Scientist: The target is a DUF4783 domain-containing protein: MVRSLFLLIISLSSLYSPNAYQADIIDDLSSYFRSGNAKEVAKNFASTIELIIVDEEDVYSKAQGEQILKDFFTKHPPVKASIFHKINTNPNYRFGVISLTTSKENFRVSVTMKKFNNNFQITELRIEAAKD

The starting nanobody, numbered sequentially along its chain, is: QVQLQESGGGLVQPGGSLRLSCAASGFTFRRYIMSWVRQAPGEGREWVSSIFRNPDAKYYADSVKGRFTIARDNVKNTLYLLMDSLKSDDTAVYYCARNGWYPQEFDSWGQGTQVTVSS

Predicted structure:
């Protein structure tokens, strides 16, 4: 009786997983975009990163990419960010699309990540104005 | 003007192989996610596979995983689908599609190529 009840309590705890939302890198990045935290986003950059910001595309160092993103947030202070789409089924890649609302206009942000030494790093970040 | 033209379809026996090609023009091919989508008779369109700008980032529907291989040649602006171990359930029109922002968002389509797997 007691062992069966203990197993039922464990099964119920598993059924009602209190942390069904596990920390996921795309969810973390969405939060950093919401707060305009270029430093936290850039911690996840690979040593070189392709940035596509409002149709301007180039390859940058991690430090250059942080500054460009910081300037973007200065020009476009975030109000809201939410995940529009996310893919995590490939063990070596992560991909997410974040809807970013700012005070003046809305953006779509796509984040492409590759796994390096058991850590996902951003290799490509694209920010484009969203059409209403 | 975006143009996508599929080729390489045909009639094949079960267990056989085919290679589909999609010639792309009118846009900067290397900058887009590309997909294959199929439509069996009397069915809706079914996503088959997508390949990202980084050609090593590939994704497959469970129904084709391990049998189909997507590839791209960014020099020739060509998308490929290598189909092995074909089954009768693979019979469909196969479409090349250009994605917008993610693999299930399609903004341009080819006209399709017929694949028929019959015993």
């Amino acid at each position: 009786m007691v062992r069966s009840l203990f197993l039922l309590i464990i099964s119920l705890s598993s059924l009602y997983s209190p942390n069904a939302y596990q920390a996921d890198i795309i969810d973390d990045l969405s939060s950093y975009f919401r707060s305009g935290n270029a430093k936290e986003v850039a911690k996840n950059f690979a040593s070189t990163i392709e940035l596509i910001i409002v149709d301007e595309e180039d390859v940058y160092s991690k430090a250059q990419g942080e500054q460009i993103l910081k300037d973007f947030f200065t020009k476009h202070p975030p109000v809201k960010a939410s995940i529009f789409h996310k893919i995590n089924t490939n063990p070596n890649y992560r991909f997410g699309v974040i809807s970013l609302t700012t005070s003046k206009e809305n953006f779509r942000v796509s984040v492409t990540m590759k796994k390096f030494n058991n850590n996902f790093q951003i290799t490509e970040l694209r920010i484009e104005a969203a059409k209403d | 003007q975006v143009q996508l033209q599929e080729s390489g379809g045909g009639l094949v026996q079960p267990g056989g192989s085919l290679r589909l090609s999609c010639a792309a023009s009118g846009f900067t091919f290397r900058r887009y996610i590309m997909s294959w989508v199929r439509q069996a008779p009397g069915e809706g369109r079914e996503w088959v596979s997508s390949i990202f700008r980084n050609p090593d980032a590939k994704y497959y529907a469970d129904s084709v995983k391990g049998r189909f291989t997507i590839a791209r040649d960014n020099v020739k602006n060509t998308l490929y689908l290598l189909m092995d171990s074909l089954k009768s359930d693979d019979t469909a029109v196969y479409y090349c599609a250009r994605n917008g922002w993610y693999p299930q968002e399609f903004d341009s389509w080819g006209q399709g190529t017929q694949v028929t797997v019959s015993s």

Colleague: Every structure and outcome here comes from computational prediction, and none has been confirmed by experiment.

Scientist: What does the first swap, A57Y in the binder's CDR2, do?

Colleague: Predicted affinity falls, so the starting design remains the current lead. Ala57 rests against the target's Tyr93, whereas the tyrosine variant cannot be placed reliably on the target. The ring may be too bulky, but that is only an inference.

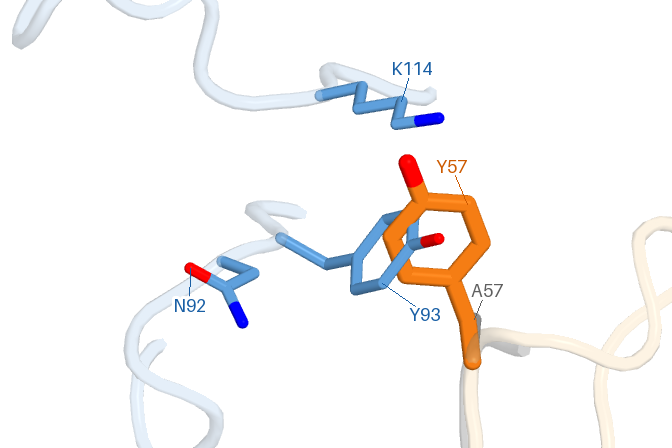
A57Y is laid onto the earlier design's pose near target Asn92, Tyr93 and Lys114, with the old side chain gray, the new one orange and target residues blue. These views use one predicted model apiece and draw its polar contacts as dashes; some don't hold up in repeat predictions, and the text doesn't count them.

Scientist: What about I33V, in CDR1?

Colleague: That variant is predicted to bind more weakly and is dropped. Ile33 only grazes the target's Phe95, yet removing a single methyl group leaves the complex uncertain. So light a contact does not readily explain the result.

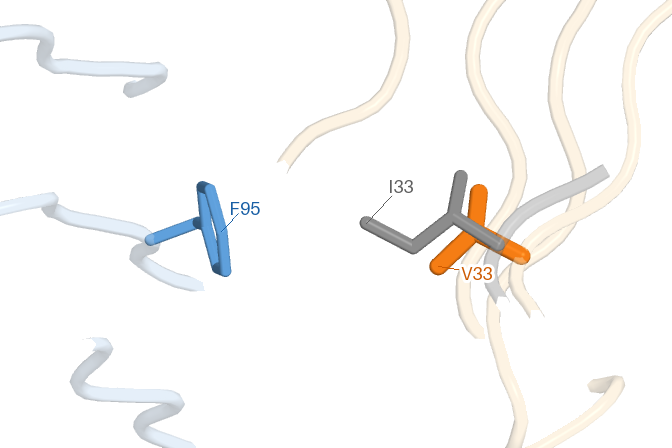
I33V is shown beside target Phe95.

Scientist: How does N54D fare in CDR2?

Colleague: Predicted affinity rises, and this becomes the current lead. Asn54 lies against the target's Tyr93; aspartate keeps that contact and adds a hydrogen bond, although the binder's Asp56 stops touching Tyr93. A carboxylate is a good hydrogen bond acceptor, which may account for the gain.

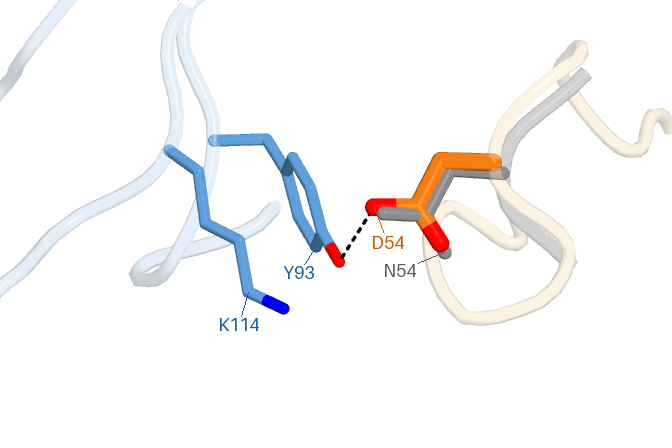
N54D is shown with target Tyr93 and Lys114.

Scientist: With Asp54 in place, what comes of A57I?

Colleague: Predicted binding is stronger, so Ile57 is kept. Alanine touched only the target's Tyr93, while isoleucine also reaches its Lys114. The neighbors rearrange too: the binder's Asp56 gains a backbone hydrogen bond to Tyr93 and a salt bridge to Lys114, as Asp54 gives up its Tyr93 contacts. The benefit could come from fuller nonpolar packing, the rearrangement, or both.

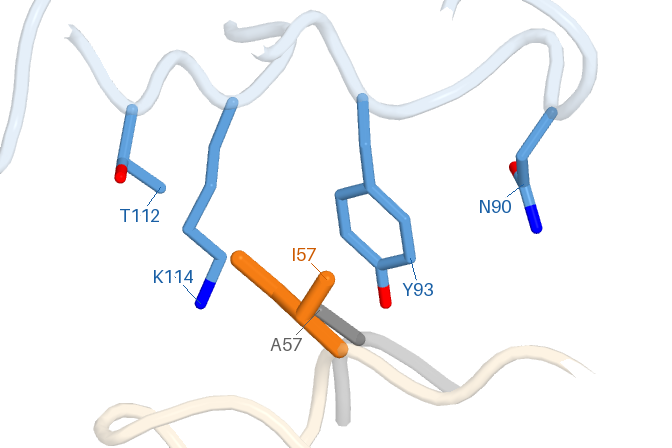
A57I appears among target Asn90, Tyr93, Thr112 and Lys114.

Scientist: And I57L, which exchanges that residue for its isomer?

Colleague: It is inferior by the score, and isoleucine stays. Leucine still meets the target's Tyr93 but loses its Lys114. The binder's Asp54 and Asp56 both lose salt bridges to that lysine, and the hydrogen bonding to Tyr93 passes from Asp56 back to Asp54. Shape seems to matter here: isoleucine, branched close to the backbone, may position the loop better than leucine does.

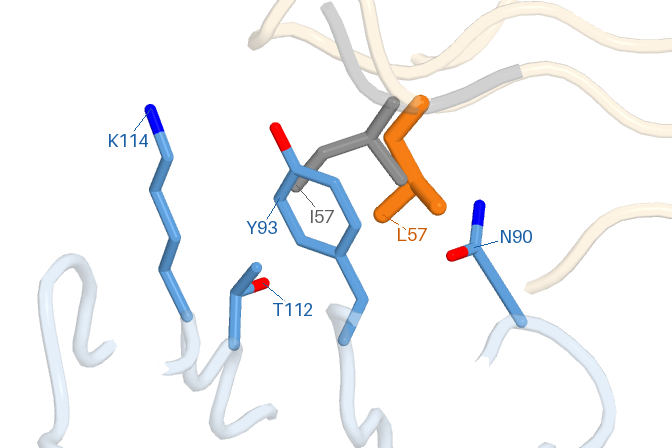
I57L appears among target Asn90, Tyr93, Thr112 and Lys114.

Scientist: Next door, what does D56I do?

Colleague: Predicted affinity is about the same, and the current lead keeps Asp56. Isoleucine gives up the salt bridge to the target's Lys114 but preserves the backbone hydrogen bond to its Tyr93. That suggests the charge at this position is dispensable.

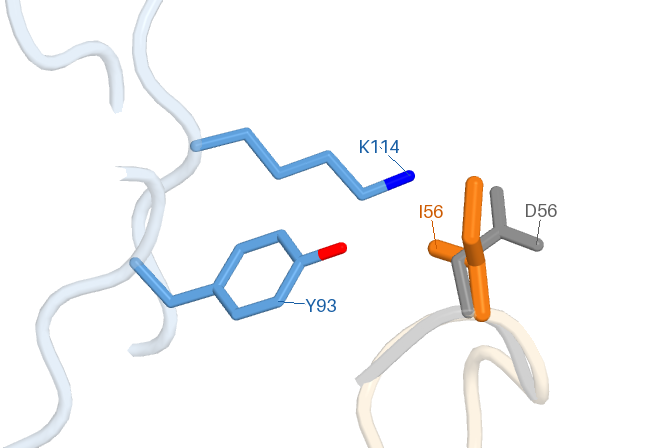
D56I is drawn with target Tyr93 and Lys114.

Scientist: Moving to CDR3, how does W101Q turn out?

Colleague: Predicted binding is weaker, so tryptophan remains. Trp101 spreads across the target's Arg108, Val109, Ser110, Arg126 and Glu128, all in strands. Glutamine touches Arg108 and hydrogen bonds to Glu128, apparently too little to replace a broad ring. Elsewhere, the binder's Glu105 loses its salt bridge to Arg108, its Tyr102 leaves target Val97, and its Arg53 comes close to the similarly charged Arg126.

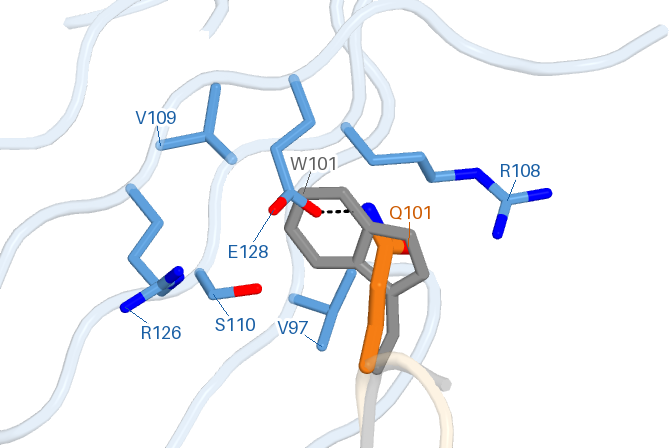
W101Q is shown with target Val97, Arg108, Val109, Ser110, Arg126 and Glu128.

Scientist: What happens when F52A and D56E come together in CDR2?

Colleague: Predicted affinity falls sharply, and the pair is discarded. In the current lead, Phe52 sits against the target's Phe95, and Asp56 engages target Tyr93 and Lys114. The variant has no dependable placement to compare. Losing the aromatic contact is a plausible cause, but this round cannot separate the swaps.

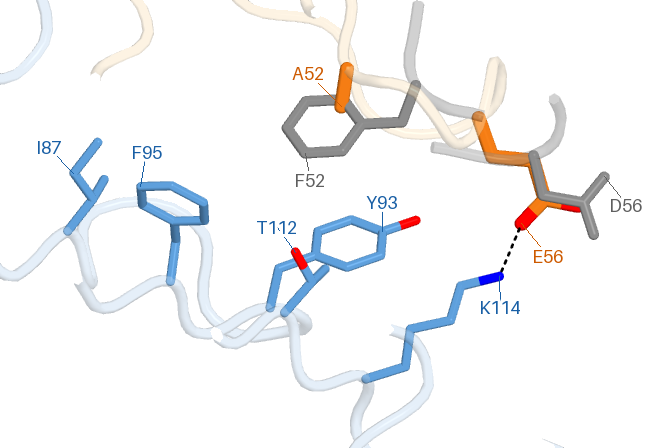
D56E and F52A are shown with target Ile87, Tyr93, Phe95, Thr112 and Lys114.

Scientist: And F52Y in CDR2 with W101I in CDR3?

Colleague: That design is far inferior by the score, so neither swap is kept. Its position on the target is uncertain, leaving the new contacts unknown. Tyrosine adds a hydroxyl to the ring that met target Phe95, and isoleucine offers much less surface than tryptophan did around target Arg108 and Arg126. Either or both could be responsible.

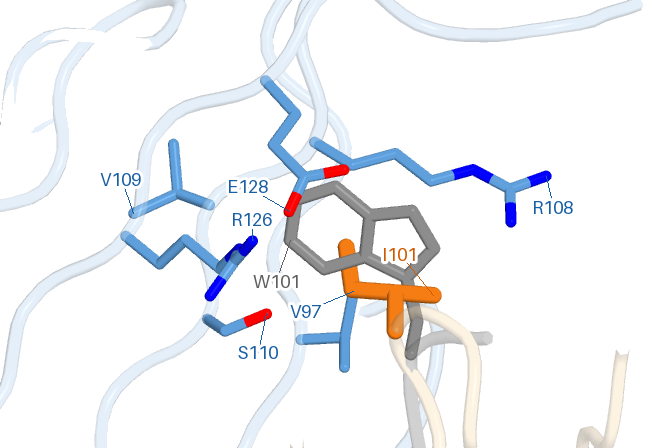
W101I is drawn near target Val97, Arg108, Val109, Ser110, Arg126 and Glu128.

Scientist: The next round combines Y59L in CDR2 with P103V in CDR3. What is the result?

Colleague: It is predicted to bind much more weakly, and the current lead stands. Both positions touch the target's Ile87 before and after, but the binder's Tyr102 loses contact with target Phe95 and Val97. Proline's rigid ring may help orient its neighbor, or leucine may be a poor substitute for the flat Tyr59. Neither swap is isolated here.

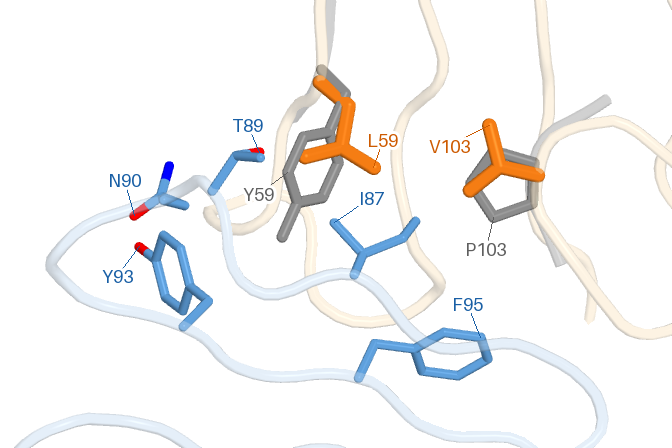
Y59L and P103V appear with target Ile87, Thr89, Asn90, Tyr93 and Phe95.

Scientist: What does Y59R do by itself?

Colleague: Predicted affinity falls, so Tyr59 stays. Arginine retains the contact with target Ile87 and also reaches target Tyr93, but the binder's Asp56 loses its backbone hydrogen bond to that tyrosine. A flexible, charged side chain may suit the nonpolar Ile87 less well than a ring, or it may disturb the loop.

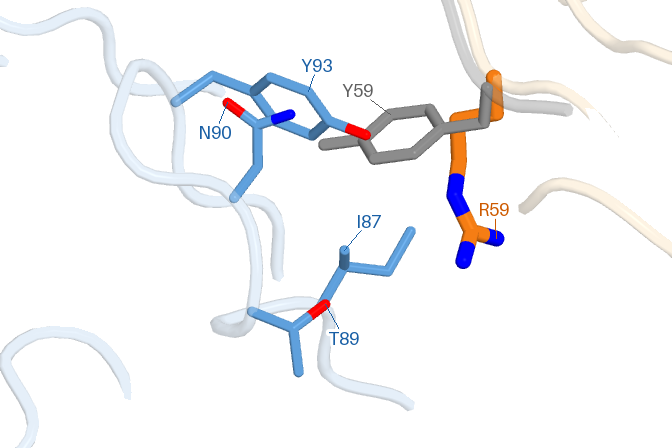
Y59R appears with target Ile87, Thr89, Asn90 and Tyr93.

Scientist: Back in CDR3, what about W101E?

Colleague: Predicted binding is far weaker, and the swap is rejected. Glutamate touches the target's Arg108 and forms a salt bridge with it, but loses the rest of tryptophan's footprint and sits near the target's negative Glu128. The binder's Glu105 loses its own bridge to Arg108. Its Arg53 parts from target Glu50 and Glu57 and approaches target Arg126. A new contact between binder Pro103 and target Phe95 does not make up for this. With both charges present, this patch seems better suited to a broad, neutral ring.

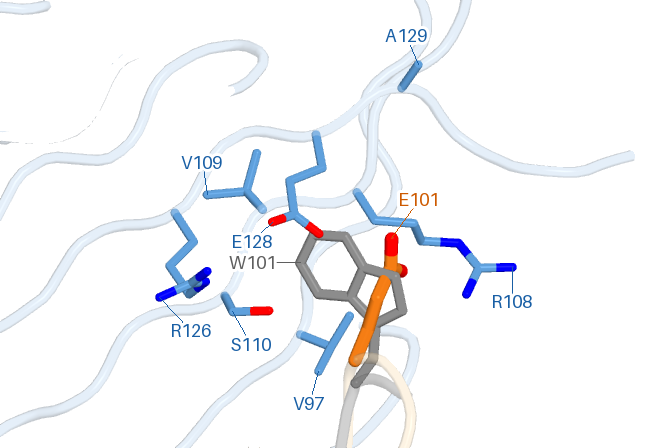
W101E is shown among target residues including Arg108, Ser110, Arg126 and Glu128.

Scientist: Further along CDR3, how does F106Y do?

Colleague: It is superior by the score and joins the current lead. Neither phenylalanine nor tyrosine makes a persistent contact with the target here, so the contacts do not explain the gain. The added hydroxyl might influence how the loop sits.

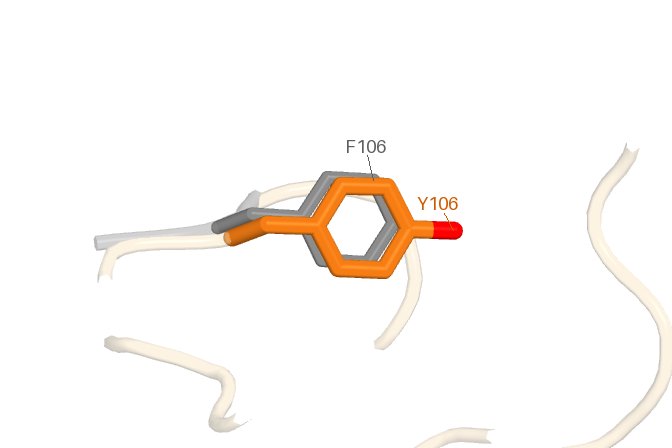
F106Y is shown with no target residue close enough to draw.

Scientist: What follows from F52R in CDR2 plus Y102K in CDR3?

Colleague: Predicted affinity falls steeply, and both original residues stay. Phe52 met the target's Phe95, while Tyr102 lay against target Phe84, His85, Phe95 and Val97. No trustworthy complex emerges for the variant. Charged side chains probably suit this largely nonpolar surface poorly, though each swap's share is unknown.

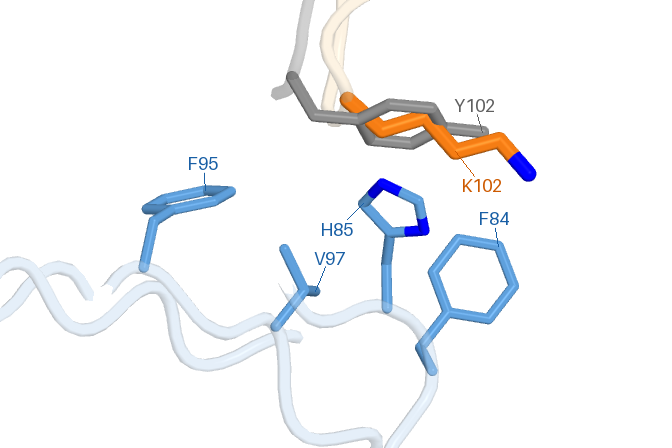
Y102K is drawn with target Phe84, His85, Phe95 and Val97.

Scientist: And R30Y, in CDR1?

Colleague: Predicted binding is essentially unchanged, so Arg30 remains. Its salt bridge to the target's Glu57 gives way to a tyrosine resting against the same residue. Either the packing compensates or the bridge contributes little.

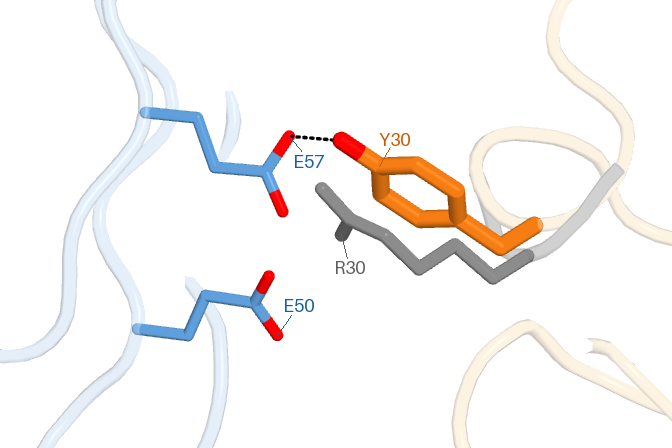
R30Y is shown beside target Glu50 and Glu57.

Scientist: How does Q104L fare in CDR3?

Colleague: The variant is predicted to bind more weakly and is set aside. Gln104 hydrogen bonds to the target's His85. Leucine's side chain cannot do that and finds no lasting contact of its own, which may explain the decline.

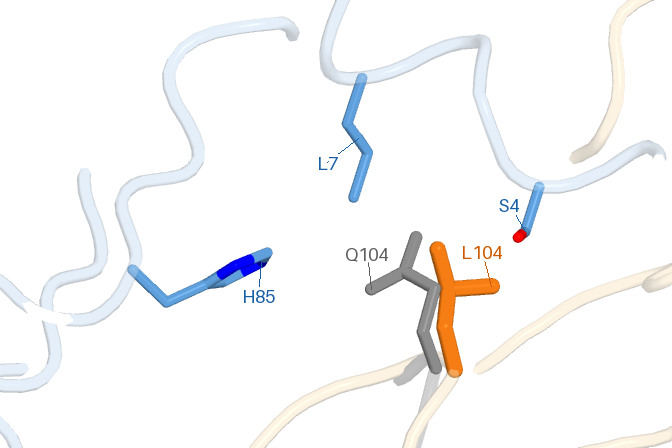
Q104L appears with target Ser4, Leu7 and His85.

Scientist: What about D56E in CDR2 together with D107L in CDR3?

Colleague: This design is predicted to bind more tightly, and both swaps are kept. Like aspartate, Glu56 makes a backbone hydrogen bond to target Tyr93 and a salt bridge to target Lys114. Binder position 107 has no stable target contact either way, and the binder's Gly100 loses a backbone hydrogen bond to target Arg126. The contacts leave the gain unexplained, and neither swap can claim it alone. Since glutamate is tolerated here, F52A looks the likelier problem in the earlier pairing.

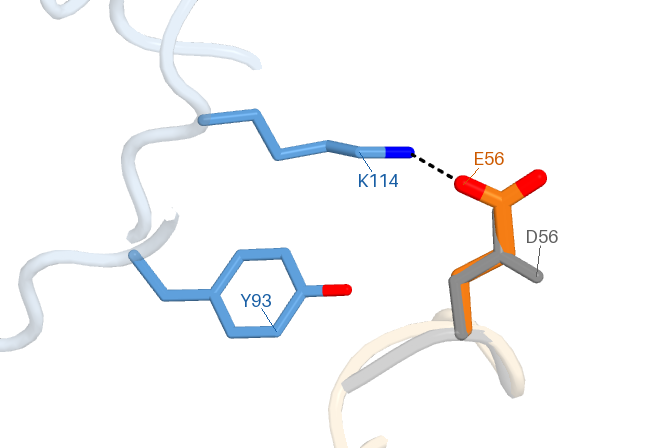
D56E is drawn with target Tyr93 and Lys114.

Scientist: Which design is best overall?

Colleague: That one, carrying N54D, D56E, A57I, F106Y and D107L. Its predicted binding is far stronger than the starting design's, and its interface is modelled with confidence. Its sequence is: QVQLQESGGGLVQPGGSLRLSCAASGFTFRRYIMSWVRQAPGEGREWVSSIFRDPEIKYYADSVKGRFTIARDNVKNTLYLLMDSLKSDDTAVYYCARNGWYPQEYLSWGQGTQVTVSS

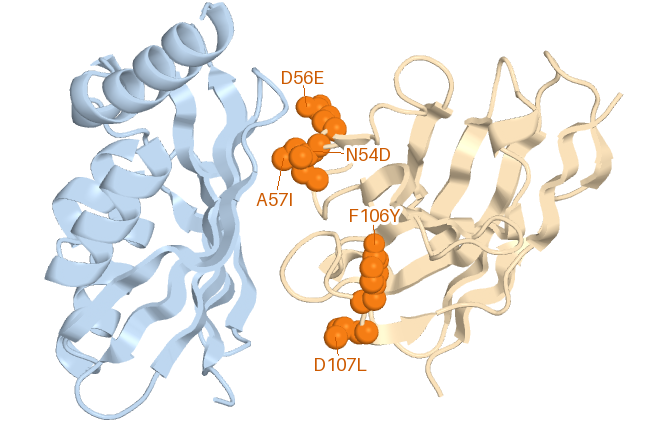
The whole final complex shows the target in pale blue and the binder in pale orange, with side chains that differ from the start as orange spheres.

Scientist: So what does this target want from a binder?

Colleague: The predictions favor aromatic side chains over its strands: binder Trp101 across target Arg108, Ser110, Arg126 and their neighbors, Tyr102 against target Phe84, His85 and Val97, and Phe52 against target Phe95. The case for Trp101 is clearest, because the other two change only in pairs. Binder Tyr59 and Pro103 cover target Ile87.

Around target Tyr93 and Lys114, they favor aspartate at binder position 54 and isoleucine at 57, while position 56 is more permissive. The binder's Arg30, Arg31 and Arg53 meet target Glu57, with Arg53 also reaching target Glu50 and Glu124, though tyrosine serves about as well at 30. Binder Glu105 pairs with target Arg108. Glutamine is preferred to leucine at binder position 104, although its hydrogen bond is not among the final contacts, and Tyr106 helps without steadily touching the target.

The predictions argue against trading the binder's interface rings for smaller or charged side chains, putting tyrosine or leucine at 57, or shortening Ile33. A new salt bridge or hydrogen bond is no assurance of better predicted binding when it comes at the cost of broad packing.